Side-chain substitutions in a minibinder against a bacterial CRM domain

The target is a bacterial CRM domain-containing protein.

Target sequence: MTSASKKPLPPKLTSKQASYLRGLAHSLDPVVRLGKGGITDGALAEVARALEAHELIKVRLEREADIETSELTEAAQSIGAAVAGHVGRVFILYRRHPKKPKIELPRAAKASAP

Starting minibinder sequence: GKSIEEIMLENMAEYAGSDEEEELFAELHEQWKREGKVTVPEKDRKAFESFFFELASMMGFSKEEAEELLKNILQ

Modelled complex:
Amino acid sequence: MTSASKKPLPPKLTSKQASYLRGLAHSLDPVVRLGKGGITDGALAEVARALEAHELIKVRLEREADIETSELTEAAQSIGAAVAGHVGRVFILYRRHPKKPKIELPRAAKASAP
Amino acid sequence: GKSIEEIMLENMAEYAGSDEEEELFAELHEQWKREGKVTVPEKDRKAFESFFFELASMMGFSKEEAEELLKNILQ
């Protein structure tokens, strides 16, 4: 008996799920760039659109984007996305597609898989 | 298709945390494409390797896999 949906609350990835997503991300092409304007409504809409299309994306902060990690994490949460990882200027964001998911995460409750 | 070495160097430039790092890693990526190896300036070697291992770990490589990949890149 799951709740009606997993999406309204901030998604919380287990460390195993986050690691899995980070491993997939190195081959991704889609990159959304955040520049001088920071996290504008337009930028967030672009991120949401990319997540809808790909579920797993890279978001790159340009030097002029004086954006703190907490700000990006909060913005991602506001659209139902999670931060799977961060190195340098790149954040890896994930949001499961509600109807046509492409990525199957390792189960959160099952840690003992071989 | 790109080799895993080329993909890694391309990602290092993409993920770089500063403009100076990005410029260096992009030059090395171009050198790899041209010569099949890279020559890291001695002054940059520690920073290059540190970032390389940070990124490789994040991408899921074991320490042994990352060390072998680095060896192939630097030859």

All structures and effects on binding described here come from computer prediction of the interface, not from measurement.

The first mutant introduces A13L and D19P into the starting binder, the initial baseline, and its predicted affinity falls sharply. It cannot be placed reliably on the target. A13, in the binder's first helix, has no lasting contact, whereas D19, in the second, forms salt bridges with target R63 and R89. Proline removes that charge and may distort the helix, although either substitution could be responsible.

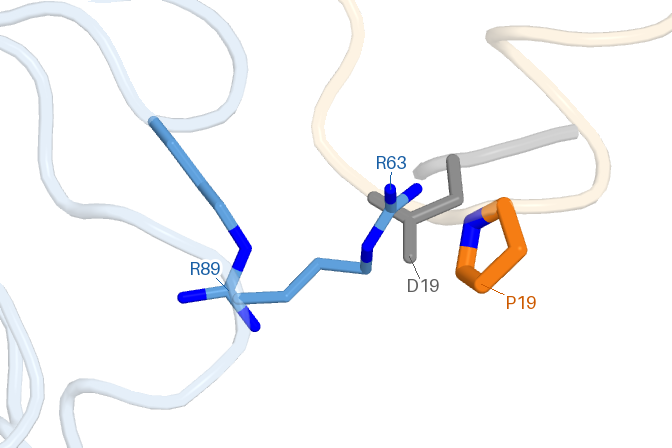
D19P near target R63 and R89, with the old side chain gray, the new one orange and target residues blue. Only one of the repeated predictions is pictured each time, with dashes for its possible hydrogen bonds; only those that persist from model to model count as bonds in the text.

With M58F, in the binder's third helix, predicted engagement of the target is greatly improved. The methionine lies against target R22, V87 and I92. Phenylalanine keeps these contacts, reaches target G85 and H86, and adds a backbone hydrogen bond to R22. A broad, rigid ring probably covers this largely nonpolar patch better than a flexible chain. This mutant becomes the baseline.

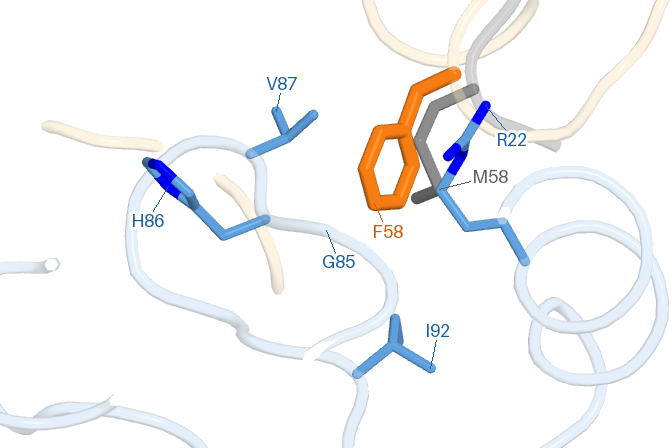
M58F with target R22, G85, H86, V87 and I92.

If E14V and Y15S are made in the first helix, binding is expected to suffer. Valine preserves the glutamate's contact with target P30 and its backbone hydrogen bond to target R60. Serine retains the main-chain bond to target R89 but gives up the tyrosine's packing against target K58, V87 and V90, a plausible cost here. Neither substitution is retained.

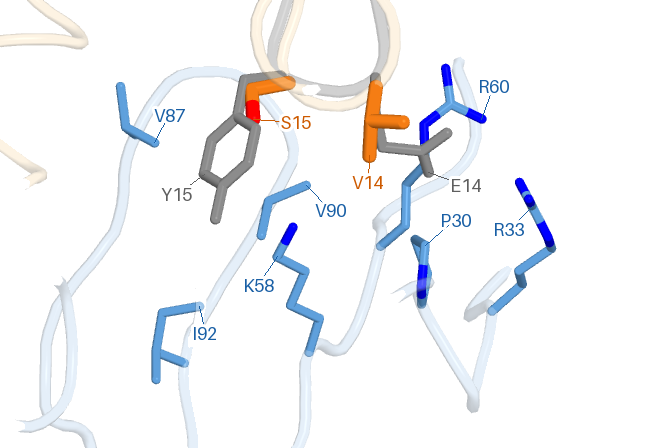
Y15S and E14V near target P30, K58, R60, V87 and V90.

Introduced together, I4N and E14N severely impair predicted binding. Binder position 4 only grazes target H26 with either side chain. N14 still meets target P30, but the backbone hydrogen bond to target R60 disappears, suggesting that this stretch of the first helix sits less snugly.

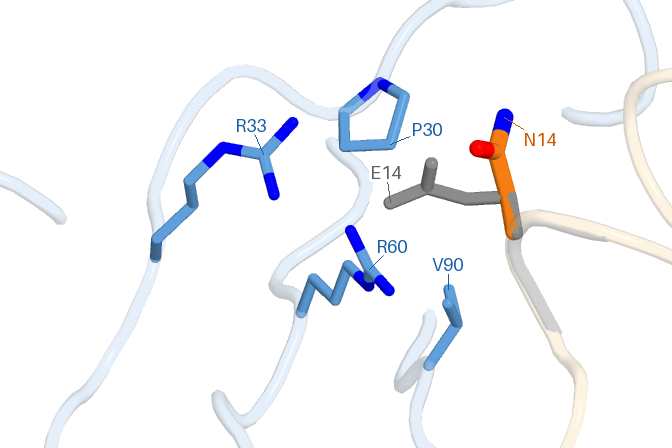
E14N near target P30, R33, R60 and V90.

M59R, in the third helix, sends computed binding far below the baseline. Arginine rests against target H26 as methionine does, but the hydrogen bond from binder N11 to target K58 is lost. A positive charge near that lysine may disturb the surrounding polar contacts.

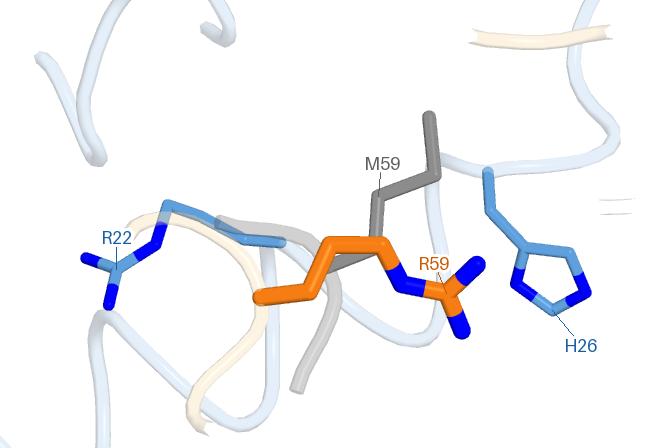
M59R beside target R22 and H26.

For the combination of E14R, Y15E and E54I, the predicted consequence is a large loss. No dependable binding geometry emerges. R14 brings positive charge toward target R60, and E15 puts a carboxylate where tyrosine covers target V87 and V90. Both seem unfavorable, but neither can be separated from the change at binder E54, which only brushes V87.

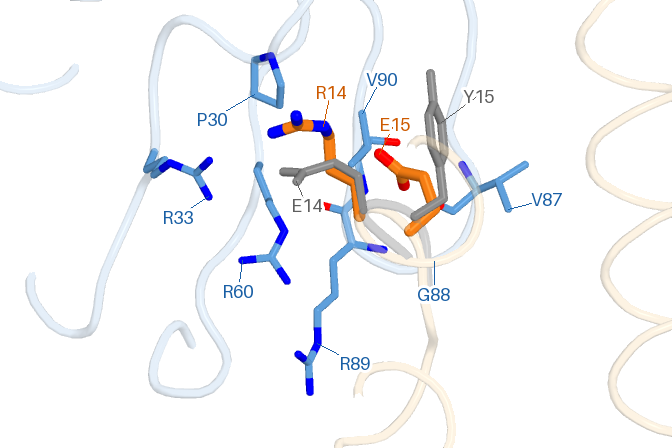
Y15E and E14R laid onto the baseline pose, near target P30, R60, V87, R89 and V90.

The I4E, E14V and M59Y mutant has much lower predicted affinity. Binder position 4 remains peripheral, and Y59 touches target R22 as well as H26. V14, however, loses both the contact with target P30 and the backbone bond to target R60, and only skims R60 and V90. Valine keeps those interactions in the earlier mutant, so their loss probably depends on the accompanying substitutions.

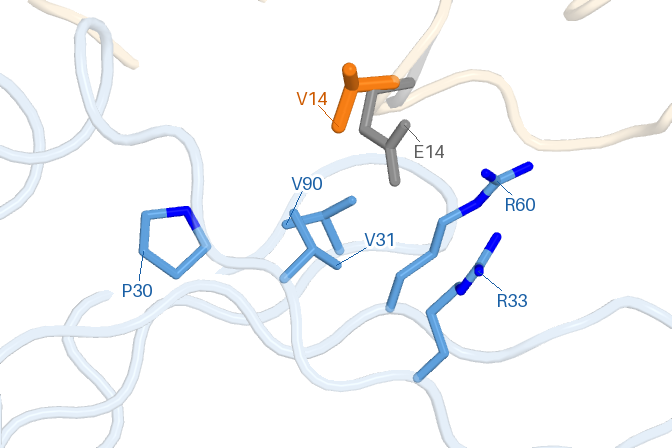
E14V near target P30, R33, R60 and V90.

With N11D and Y15W, modelled engagement is greatly reduced. The complex has no well-defined arrangement. In the baseline, N11 in the first helix hydrogen-bonds to target K58 and the backbone of target H26. Aspartate lacks the amide's hydrogen-bond donor, while tryptophan may crowd the space beside target V87 and V90.

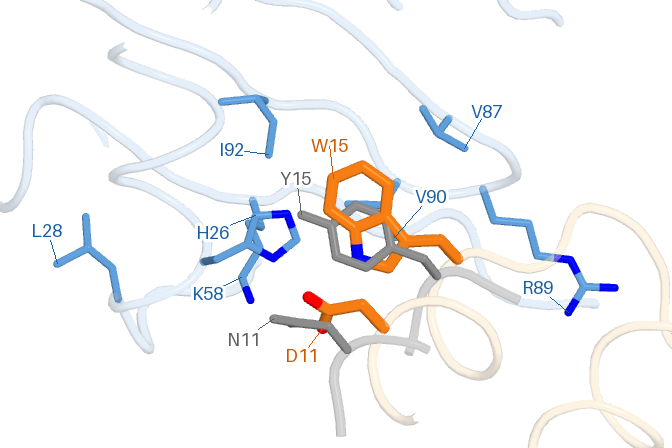
Y15W and N11D near target H26, K58, V87, R89 and V90.

Pairing Y15S with M59Y is expected to improve binding. S15 keeps the main-chain bond to target R89 and a contact with V87, but leaves target K58 and V90. Y59 retains the contact with target H26 and now lies along K58, hydrogen-bonding to it. Each substitution has already appeared in a mutant predicted to bind less well, so they may be complementary, with removal of one tyrosine letting another reach the lysine. Both enter the baseline.

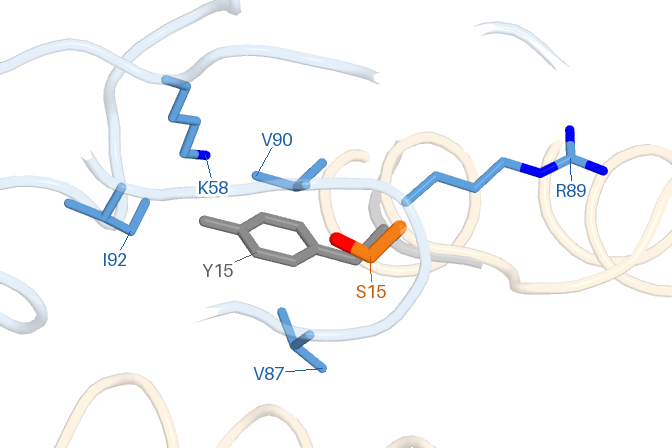
Y15S near target K58, V87, R89, V90 and I92.

When E14L and S15F are introduced, predicted binding is badly impaired. The binder's position becomes uncertain. Leucine removes the salt bridge that E14 makes with target K58 in this baseline, and phenylalanine returns a ring to position 15, where it may compete with binder Y59 for room.

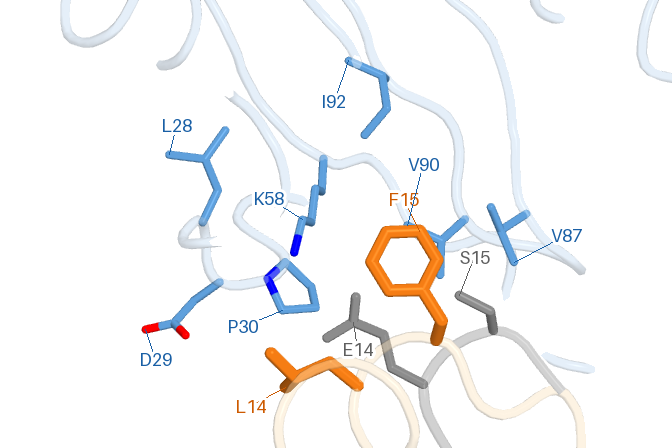
E14L and S15F near target D29, P30, K58, V87 and V90.

E14V, G17Q and D19Q together raise computed binding above the baseline. V14 gives up the salt bridge to target K58 and contact with V90, but keeps its interactions with target P30 and R60 and removes a negative charge near target D29. In the loop after the first helix, Q17 settles against target G88, where glycine only brushes R89. Q19 still touches target R63, without the salt bridges to R63 and R89. Reduced repulsion and added packing may outweigh the lost ion pairs, though no substitution can be credited alone. All three are carried forward.

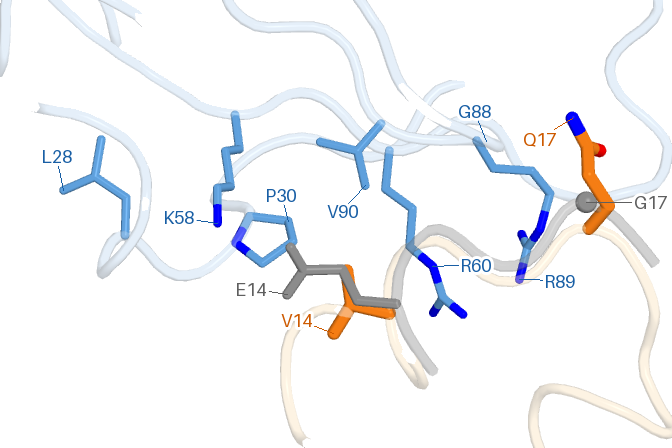
E14V and G17Q near target P30, K58, R60, G88 and R89.

The predicted result of Q17S with Y59F is a loss in complex formation. Serine makes only glancing contact with target R63, G88 and R89. Phenylalanine still lies against target H26 and K58 but has no hydroxyl to bond with the lysine. Either deficit could account for the decline.

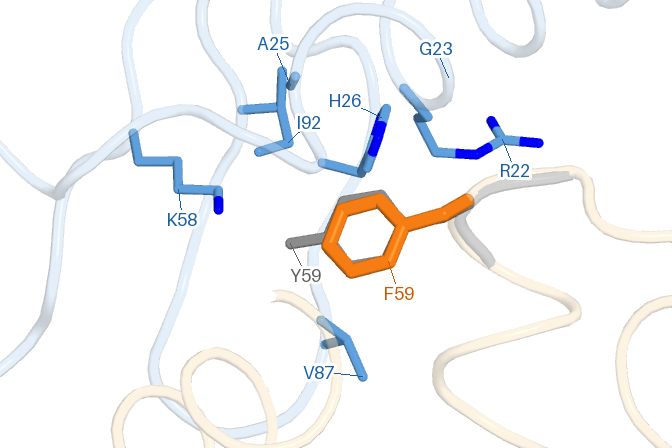
Y59F near target R22, H26, K58 and I92.

E10H, L55E and Y59S greatly decrease the binder's predicted affinity. No convincing complex is obtained. Histidine removes a negative charge near target D29, which might help by itself. However, E55 puts a charge where a third-helix leucine meets target V87, and S59 is probably too short to replace the ring against target H26 and K58.

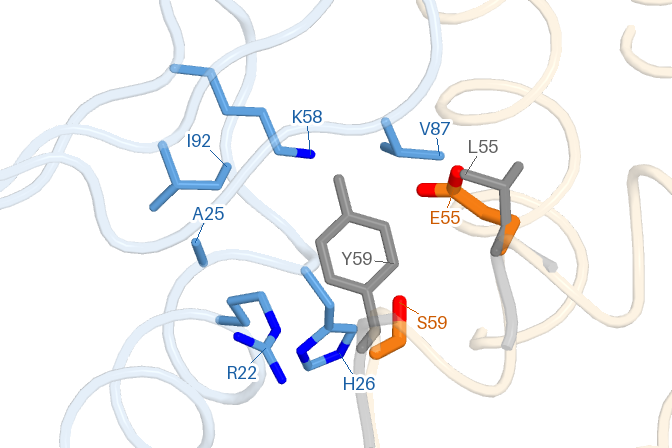
Y59S and L55E laid onto the baseline pose, near target H26, K58, V87 and I92.

For V14L, S15H and F58H, computed engagement is far poorer than the baseline's. The docking is unresolved. The first two enlarge side chains next to the backbone bonds with target R60 and R89, and the third puts a smaller, polar ring against target V87 and I92. Crowding and weaker nonpolar packing are both possible causes.

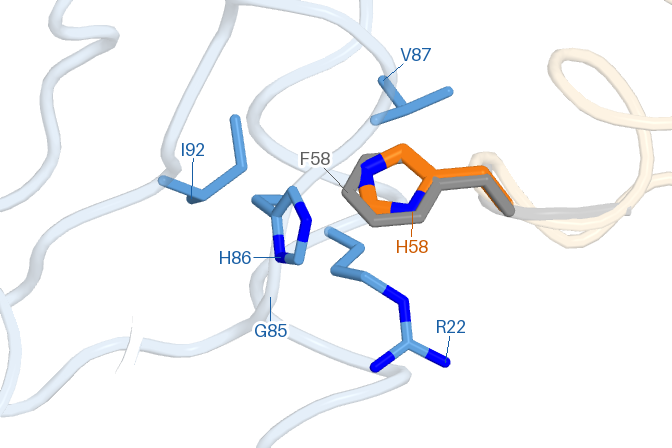
F58H laid onto the baseline pose, with target R22, G85, H86, V87 and I92.

If Q19D, F51R and E54F are made, binding is predicted to weaken. D19 regains its salt bridges with target R63 and R89, but binder E22 loses its own to R63, so the carboxylates may compete. In the third helix, R51 loses the phenylalanine's faint contact with target V87, while F54 touches that valine as glutamate does.

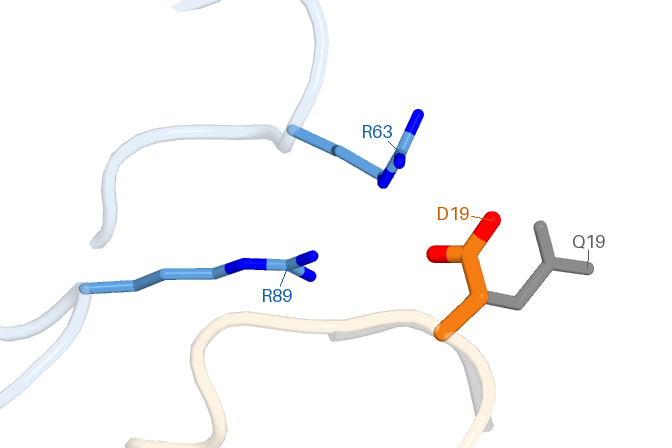
Q19D beside target R63 and R89.

On its own, Y59R strongly impairs modelled binding. The tyrosine's contacts with target H26 and K58 give way to a complex with no trustworthy orientation. As with M59R, a likely explanation is positive charge placed close to the target lysine.

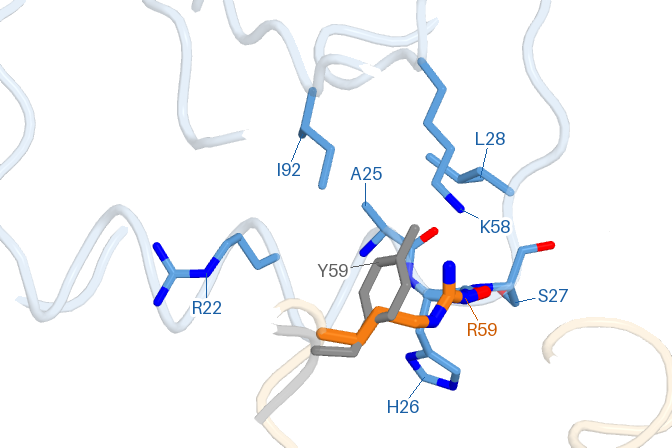
Y59R near target R22, H26, K58 and I92.

N11D alone takes predicted binding well below the baseline, by a large margin. Aspartate forms a salt bridge with target K58 but loses the hydrogen bond to the target H26 backbone. Binder V14 leaves target P30 and shifts its backbone bond from target R60 to R89, while binder S15 loses its bond to R89. The neutral amide appears to position the first helix in a way that the ion pair cannot.

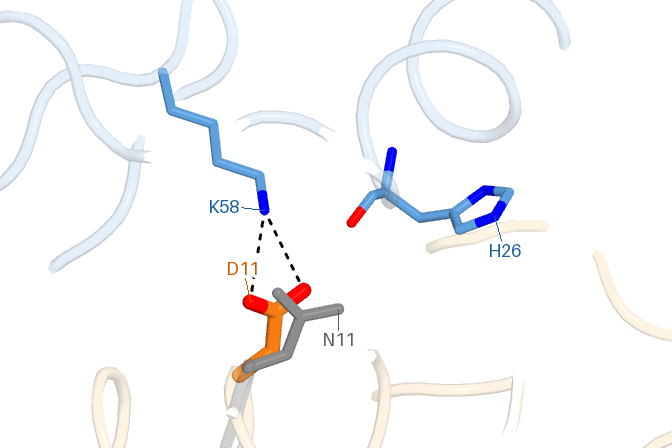
N11D beside target H26 and K58.

Combining A13P, Q17S and Q19D brings a large predicted loss. D19 again pairs with target R63 and R89, but S17 has only fleeting contact with target G88 and R89, and P13 loses the alanine's slight touch on target R60. Binder I7 also leaves target S27, and the main-chain bond from binder S15 to R89 breaks. Proline may deform the first helix, a cost that relief of the repulsion between binder E10 and target D29 evidently does not offset.

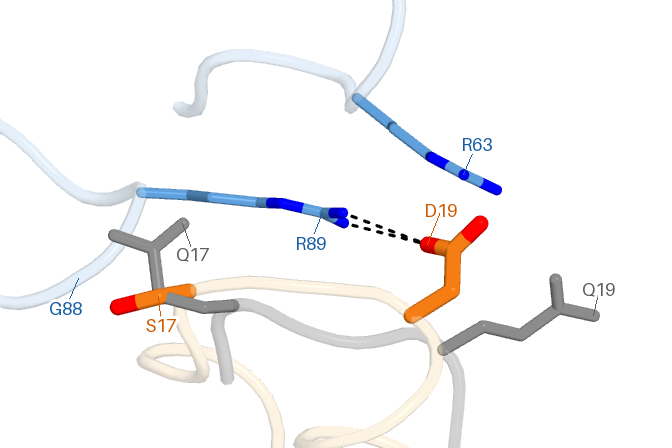
Q19D and Q17S near target R63, G88 and R89.

I7L, S18D and F58Y are computed to decrease affinity steeply. The binding mode cannot be established. Leucine reshapes a first-helix contact with target H26 and S27, aspartate adds charge to a loop position that just reaches target R63, and tyrosine adds a hydroxyl that may fit poorly near target V87 and I92. Their separate effects are unknown.

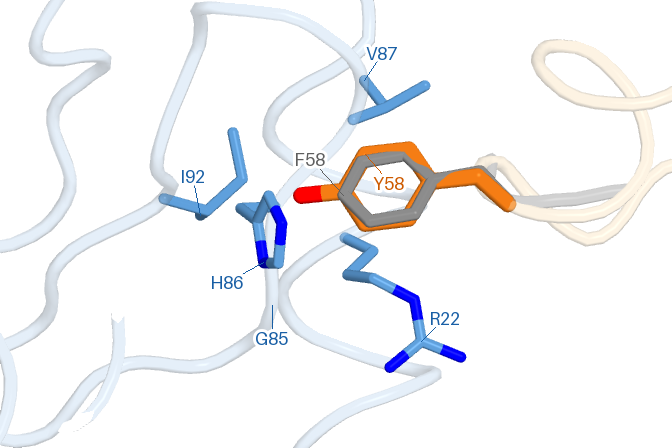
F58Y laid onto the baseline pose, with target R22, G85, H86, V87 and I92.

The best design overall carries E14V, Y15S, G17Q, D19Q, M58F and M59Y. Its interface is modelled with confidence, and it is predicted to bind far better than the starting binder.

Final sequence: GKSIEEIMLENMAVSAQSQEEEELFAELHEQWKREGKVTVPEKDRKAFESFFFELASFYGFSKEEAEELLKNILQ

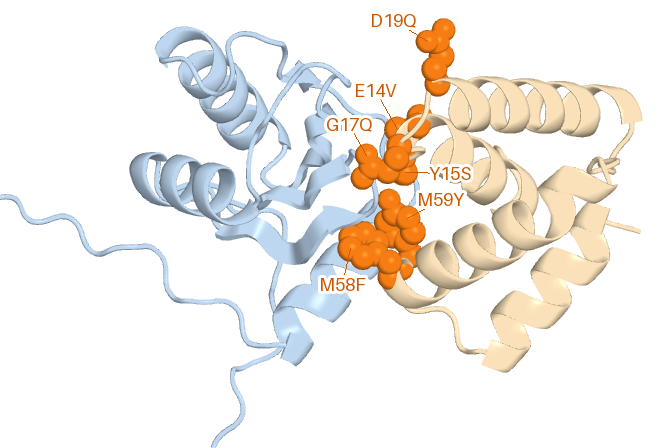
The final complex, with the target pale blue, the binder pale orange and side chains that differ from the start as orange spheres.

The predictions favor a binder that covers the patch around target V87 and I92 with phenylalanine at position 58, flanked by E54 and L55. At target H26 and K58, they favor neutral hydrogen-bonding side chains: asparagine at binder position 11, and tyrosine at 59 when paired with a small serine at 15. Valine at 14 suits target P30 in this setting, and the backbone from 14 to 16 bonds to target R60 and R89. Binder I7 rests on target H26 and S27, glutamines at 17 and 19 meet target G88 and R63, and binder E22 supplies salt bridges to target R60, R63 and R89.

The clearest substitutions to avoid are arginine at binder position 59 and aspartate at 11, each predicted to be very damaging alone. Prolines in the helices, polar rings at 58 and bulkier residues at 14 and 15 also look unfavorable, though only in combination with other changes. Basic as this target surface is, the predictions favor close packing and intact backbone hydrogen bonds over additional salt bridges.